Substitutions in a minibinder against a Brevundimonas aminotransferase

The target is a class IV aminotransferase from Brevundimonas.

Target sequence: MAVAPELWIDGRPAGGEDLGRQALFNYGALTSFRVEGGGVRGLDRHLDRLNRSAIELFGEVVAEDRLRDQMRTALAGRDEAWLRISLFSNELSLRQPDWVGAPQVMISVSALPSPLPHGVRLQSQVYAREAPHLKHVATMGLLRARRMARLAGFDDALFTDAEGRISEG

Starting minibinder: MKTIRVNFKYFSKAADKLILRTFPDDIEVDTGNFTDEEIRKIVRMVEERFLGISEIDDGEYEEIN

The two are predicted to dock like this:
């Protein structure tokens, strides 16, 4: 009964129970990208990366045709949007950490970001995300680091090891 | 403070032309003496975080609608 849903789960408008579970979880993979002219550059690479993460985090992939169909449904004919696809499971938990199966799909649709009016200032911080080879939803450390950078007058954090080398690469 | 200059661009196969997107002209880092490979990582990070650009020139454009 959503009046104007911005979120889609498995191709349907997100329900309250599903969103409640998502508010309690912090385990999954994601990808985000620009839709321009009704299409996406490098979509095959985005879905490949998402599904490599799906294998590691859940043991199974989501069929790319399903992902494309759900993207089309969520876009509803729009030519420009910011899409975020995230994978999650209502079955995988601290009580069932060895669950194996295809994850569920959430798609959010929002406005394209505008270019910044100025250059980007980065504050170097010694930090490494958990599982840095994955693009995942565990963002407390990232958010805390970005907050510290913003409060210090920078636009974002740049993560390094103790020797000053880029730690996310 | 180090300054890294960037120009973001990609080729649109749907439009059959090069599209220039400049998102930040400069990237400034408070400290660091980075190799060329590390500079590319910084640029890519900025592209992804601020523009959602993950492909350049060789990425296939795919219509969704």

All structures and binding changes here come from computational prediction, not from measurement.

Round 1 tries V29W/R49I. The binder's V29, in its second strand, rests against target L122 and L158. Its helical R49 forms a salt bridge with target D156 and a hydrogen bond to the A157 backbone, while lying near the like-charged R146. The result is a predicted loss, so the starting design remains the current lead. The variant cannot be placed reliably on the target. Isoleucine may suit the charged surroundings poorly, but the two substitutions are not tested separately.

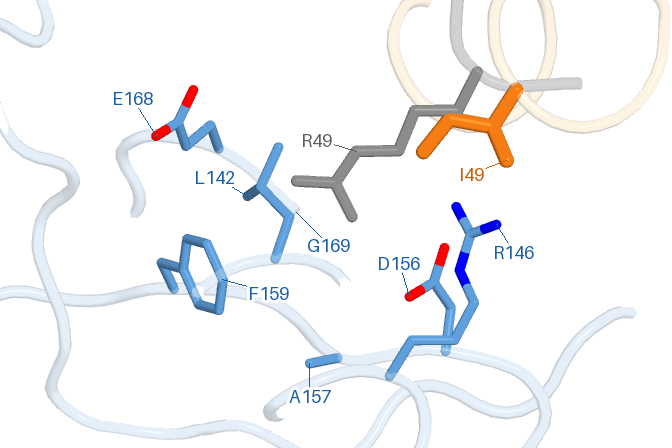
R49I, with the old side chain in gray, the new one in orange, and target residues including R146, D156 and A157 in blue. Dashes in these pictures mark polar contacts in a single prediction; some don't hold up in repeat predictions, and the text doesn't count them.

Round 2 makes I56F in a binder loop, where isoleucine has no consistent target partner. The modelled interaction gets stronger, and this becomes the current lead. F56 lies against target R45, H46 and R49, and its backbone hydrogen-bonds to R45. The broad ring probably covers this target helix better than a branched side chain can. The binder also shifts, gaining a salt bridge from its E55 to target R49 and losing backbone bonds to target V120.

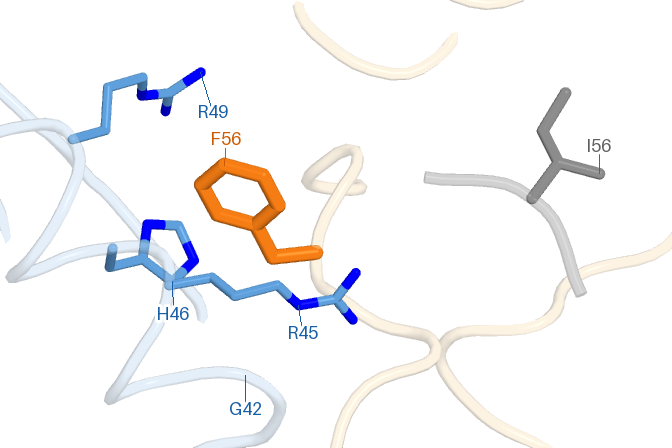
I56F beside target G42, R45, H46 and R49, with the old binder laid onto the new pose.

Round 3 brings P24S/N33D. Binder P24, in the second strand, now has no lasting contact, and loop residue N33 only grazes target R165. There is a large predicted gain, and both substitutions are kept. S24 also lacks a steady partner, while the D33 backbone bonds to target R165. The binder moves again, bringing its M1, F11 and D25 against target F154, R41 and H118, respectively. Removing proline may relax the strand, or a negative charge may suit the nearby arginine, but neither can be credited alone.

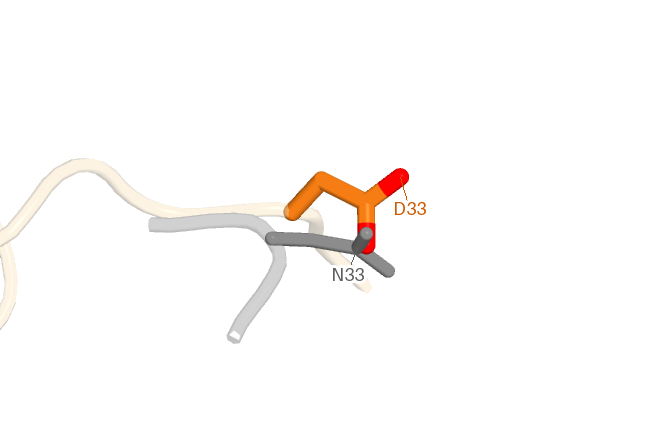
N33D, with no target residue close enough to be drawn.

Round 4 tests F56Y/Y61Q. Binder F56 covers target G42, R45, H46 and R49, while Y61, in the third strand, touches target G39 and R41 and bonds to the backbone of E36, G37 and G39. Predicted binding is about the same, and the current lead stays. Y56 keeps the ring's contacts, suggesting room for a hydroxyl. Q61 retains only those with target E36 and G39, which may be enough.

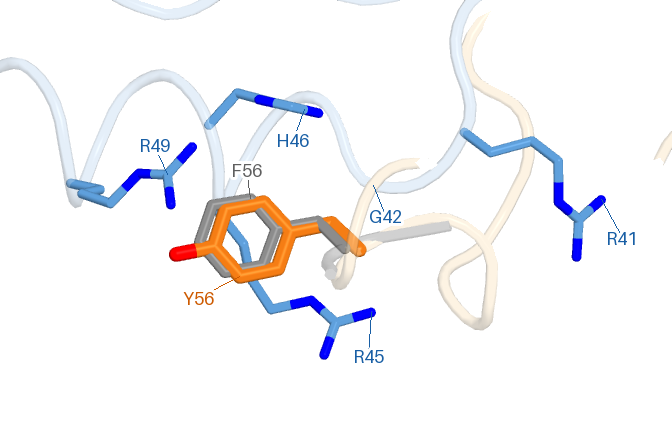
F56Y among target R41, G42, R45, H46 and R49.

Round 5 introduces N7P/G52P. Binder N7, in the first strand, makes no regular target contact, and loop residue G52 brushes target R34 and W82. The pair is computed to be strongly unfavorable and is dropped. P52 reaches target L112 and P113 and makes a backbone bond to R34, but binder F11 and D25 lose their contacts. Proline restricts the backbone and lacks an amide hydrogen, so it could distort the strand, the loop or both.

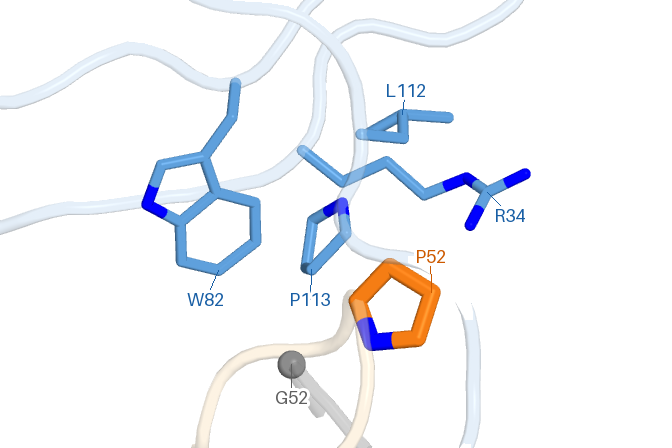
G52P near target R34, W82, L112 and P113.

Round 6 makes F50Y/G59A. The binder's helical F50 sits against target L116, V120, D155 and D156, and loop residue G59 skims target R41, G42 and R45. The modelled interaction hardly changes, and neither is kept. Y50 adds hydrogen bonds to target D156 and the D155 backbone, and A59 meets target R45. The new bonds may only repay the cost of taking polar groups out of water.

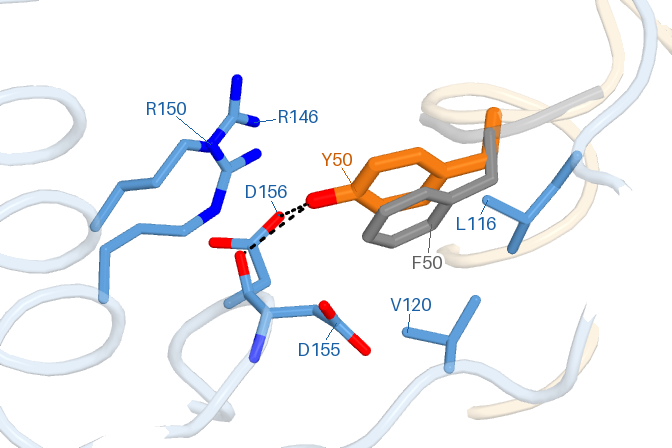
F50Y with target residues including L116, V120, D155 and D156.

Round 7 tries D30H, just past the binder's second strand. D30 pairs its backbone with target L122, touches Q123 and F154, and hydrogen-bonds to both the side chain and backbone of S124. The substitution is expected to hurt and is set aside. H30 holds none of these contacts steadily. The bulkier ring probably cannot reproduce the close hydrogen-bond geometry of aspartate.

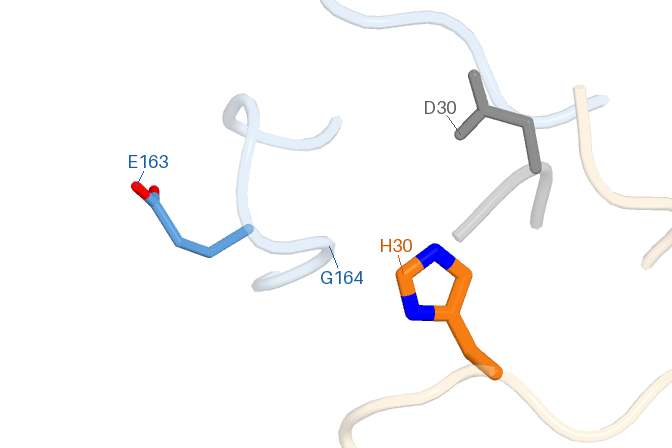
D30H with target E163 and G164, the old binder laid onto the new pose.

Round 8 combines D25V/E62I. In the binder's second strand, D25 contacts target H118 and G119. In the third, E62 pairs with the backbone of target V40, touches L43 and forms a salt bridge with R68. By the score the variant is level with the current lead, which stays. V25 still touches target G119, and I62 loses the salt bridge but keeps the pairing and adds contact with target D44. The backbone may matter more here than the charge.

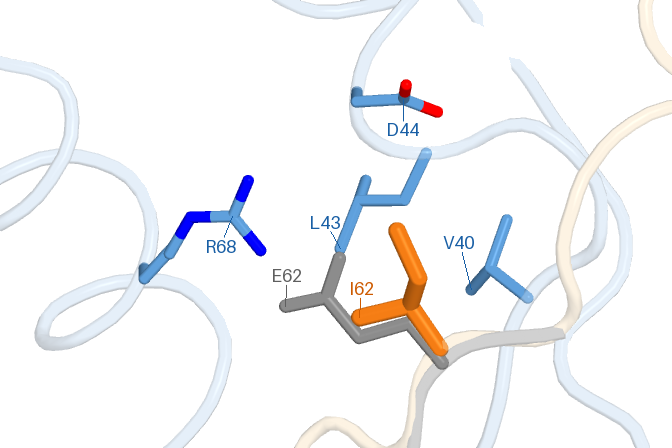
E62I beside target V40, L43, D44 and R68.

Round 9 tests D30N/F56L, changing the binder's aspartate at target S124 and its ring on target G42, R45, H46 and R49. The modelled interaction gets weaker, and the pair is discarded. N30 keeps its bonds to the target backbone but loses the one to the S124 side chain. L56 no longer reaches target G42, and neighboring binder S54 and E55 lose polar contacts. Either substitution could be responsible.

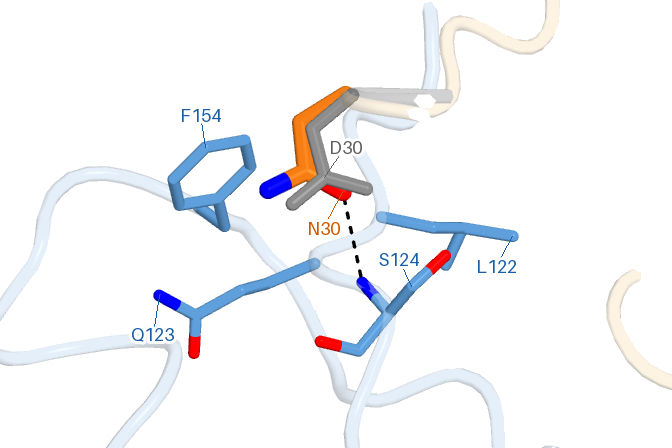
D30N among target L122, Q123, S124 and F154.

Round 10 makes R49H/E60S. Binder R49 bridges to target D156 near R146, and loop residue E60 pairs with the backbone of target G42. The change is computed to be roughly neutral and is not adopted. H49 hydrogen-bonds to both target R146 and D156, perhaps giving up an attraction and a repulsion together. S60 keeps the backbone bond, which does not directly involve the side chain.

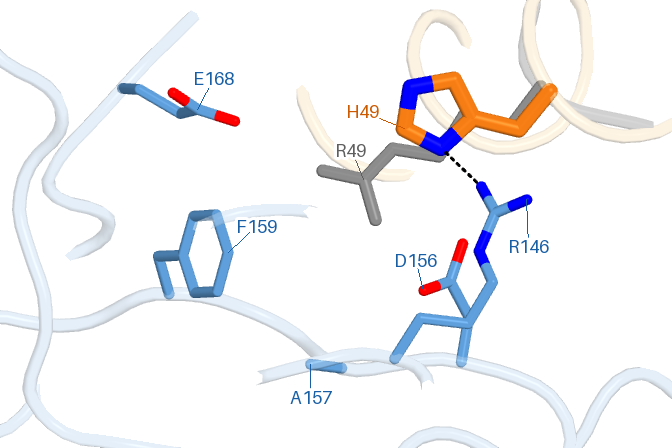
R49H near target R146, D156, A157, F159 and E168.

Round 11 tries V29S/F56T. Binder V29 now makes only glancing contact with target L122, S124 and L158, while F56 covers the target helix around H46. A large predicted loss follows, leaving the current lead in place. No dependable bound arrangement emerges, so new contacts cannot be read. Small polar side chains plausibly offer too little packing surface at one or both sites.

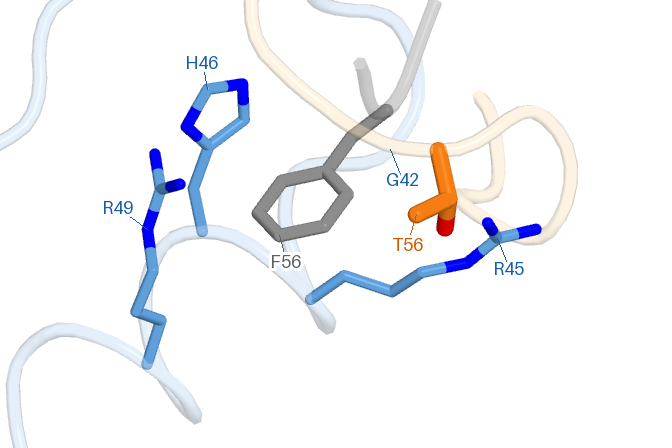
F56T with target G42, R45, H46 and R49, the variant laid onto the earlier design's pose.

Round 12 makes I64L near the binder's C terminus. I64 nestles among target V40, M71, R72 and L75, with backbone bonds to G38 and R72. This is expected neither to help nor to hurt, and isoleucine stays. L64 keeps the backbone bonds and the packing against target V40 and L75, so the site seems to accept either hydrophobic shape.

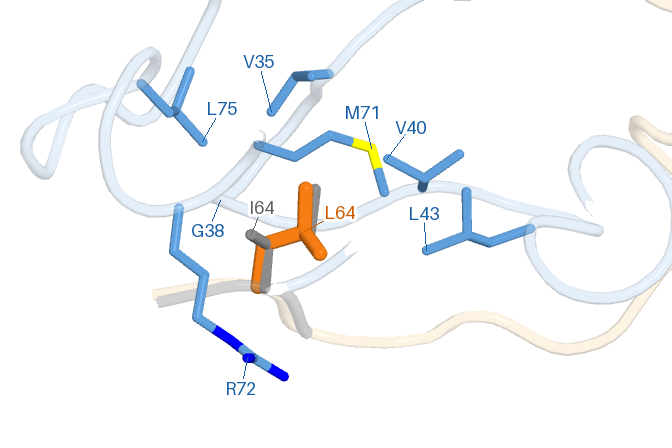
I64L with target residues including V40, M71, R72 and L75.

Round 13 tests I42F/E62Y. The binder's helical I42 rests on target L158 and I166, and E62 pairs with target V40 and bridges to R68. The variant is far inferior by the score and is dropped. F42 additionally reaches target L122, and Y62 exchanges the salt bridge for a hydrogen bond to target D44. Binder M45, however, loses target L122 and L158, and binder D26 loses its pairing with target V120. The larger F42 may crowd its neighbors, though Y62 could share the blame.

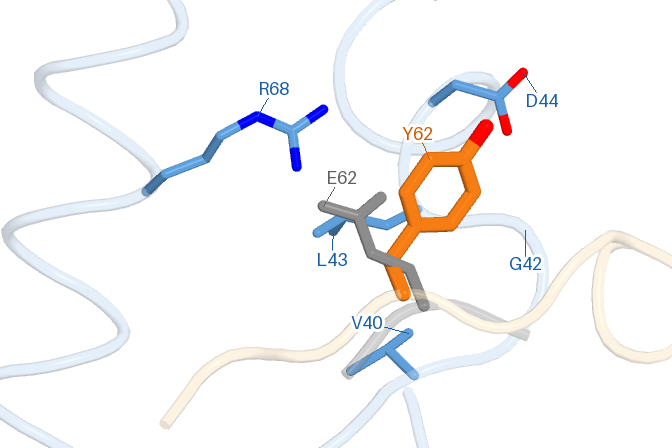
E62Y beside target V40, G42, L43, D44 and R68.

Round 14 places E38L/M45V in the binder's helix. E38 forms a salt bridge with target R165 and bonds to the I166 backbone, while M45 lies on target L122 and L158. The pair is computed to be unfavorable and is not kept. L38 merely touches target I166, V45 reaches only L122, and binder F34 comes away from target L158 and I166. Lost polar anchoring and shorter reach may both contribute.

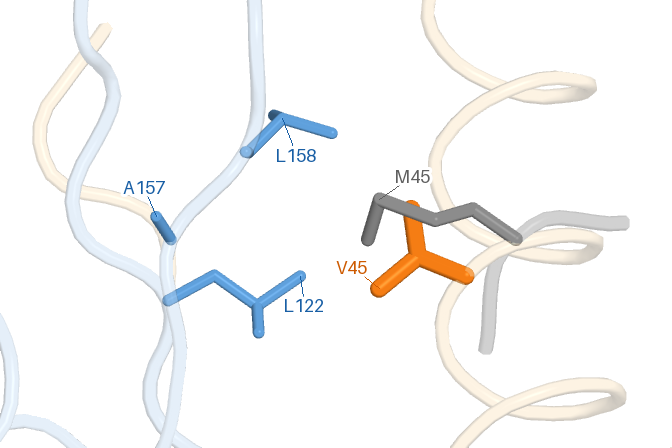
M45V near target L122, A157 and L158.

Round 15 tries R49E, reversing the charge of the binder residue that lies by target D156 and R146. The modelled interaction is essentially unchanged, and the current lead stands. E49 forms a salt bridge with target R146 but now has D156 as a like-charged neighbor. With both signs present on the target, the trade appears to be even.

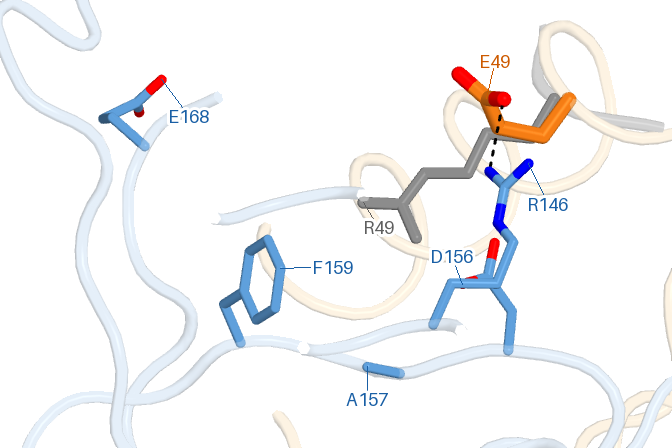
R49E with target R146, D156, A157, F159 and E168.

Round 16 combines K13W/V29W. Binder K13, in the first strand, just reaches target G37, and V29 lightly touches target L122, S124 and L158. The outcome is a predicted gain, and both join the current lead. W13 lies against target E36 and G37, and W29 against L122 and L158. The large rings probably fill loosely occupied space, though their shares are unknown. V29W was also part of the predicted loss in round 1, which casts suspicion on R49I, although the rest of the binder has changed since.

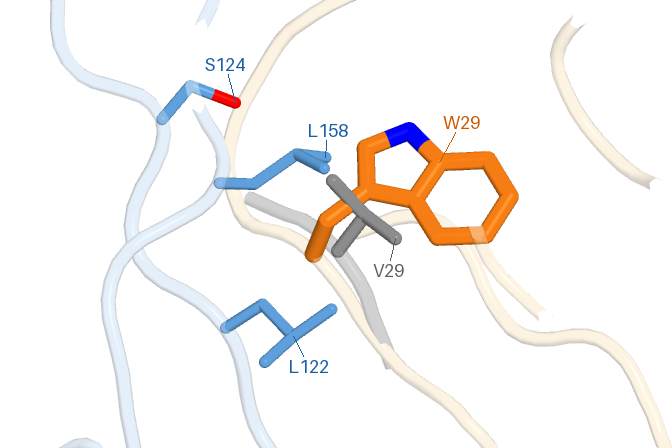
V29W beside target L122, S124 and L158.

The best design overall carries K13W/P24S/V29W/N33D/I56F. It is far superior to the start by the score, and its interface is predicted with confidence.

Final sequence: MKTIRVNFKYFSWAADKLILRTFSDDIEWDTGDFTDEEIRKIVRMVEERFLGISEFDDGEYEEIN

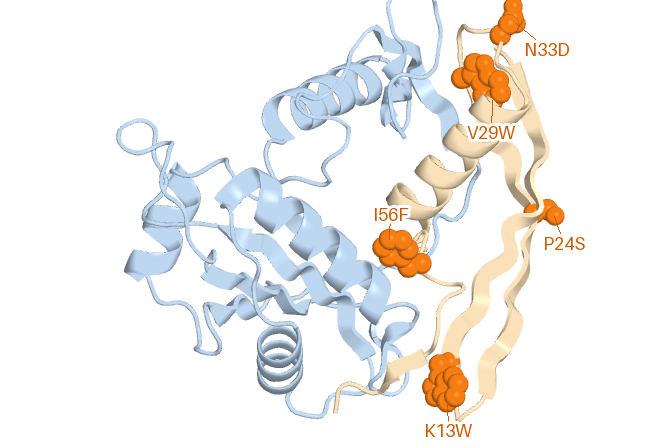
The final complex, with the target in pale blue, the binder in pale orange, and side chains that differ from the start as orange spheres.

The predictions favor a binder that pairs its backbone with two target stretches, V120 to L122 and G38 to G42, and packs side chains around them. The clearest preferences are an aromatic ring at binder position 56, against target R45, H46 and R49, and aspartate at binder position 30, bonded to target S124. Tryptophans at binder positions 13 and 29 are favored as a pair, as are S24 and D33. On the binder's helix, the predictions support keeping E38 opposite target R165, and the hydrophobic I42 and M45 over the patch formed by target L122, L158 and I166.

Binder position 49 accepts polar side chains of either charge, position 50 appears to take phenylalanine or tyrosine, and position 64 takes isoleucine or leucine. The predictions argue against histidine at binder position 30. On the weaker evidence of paired substitutions, they also discourage proline at 7 or 52, serine at 29, asparagine at 30, leucine at 38, phenylalanine at 42, valine at 45, isoleucine at 49, and leucine or threonine at 56.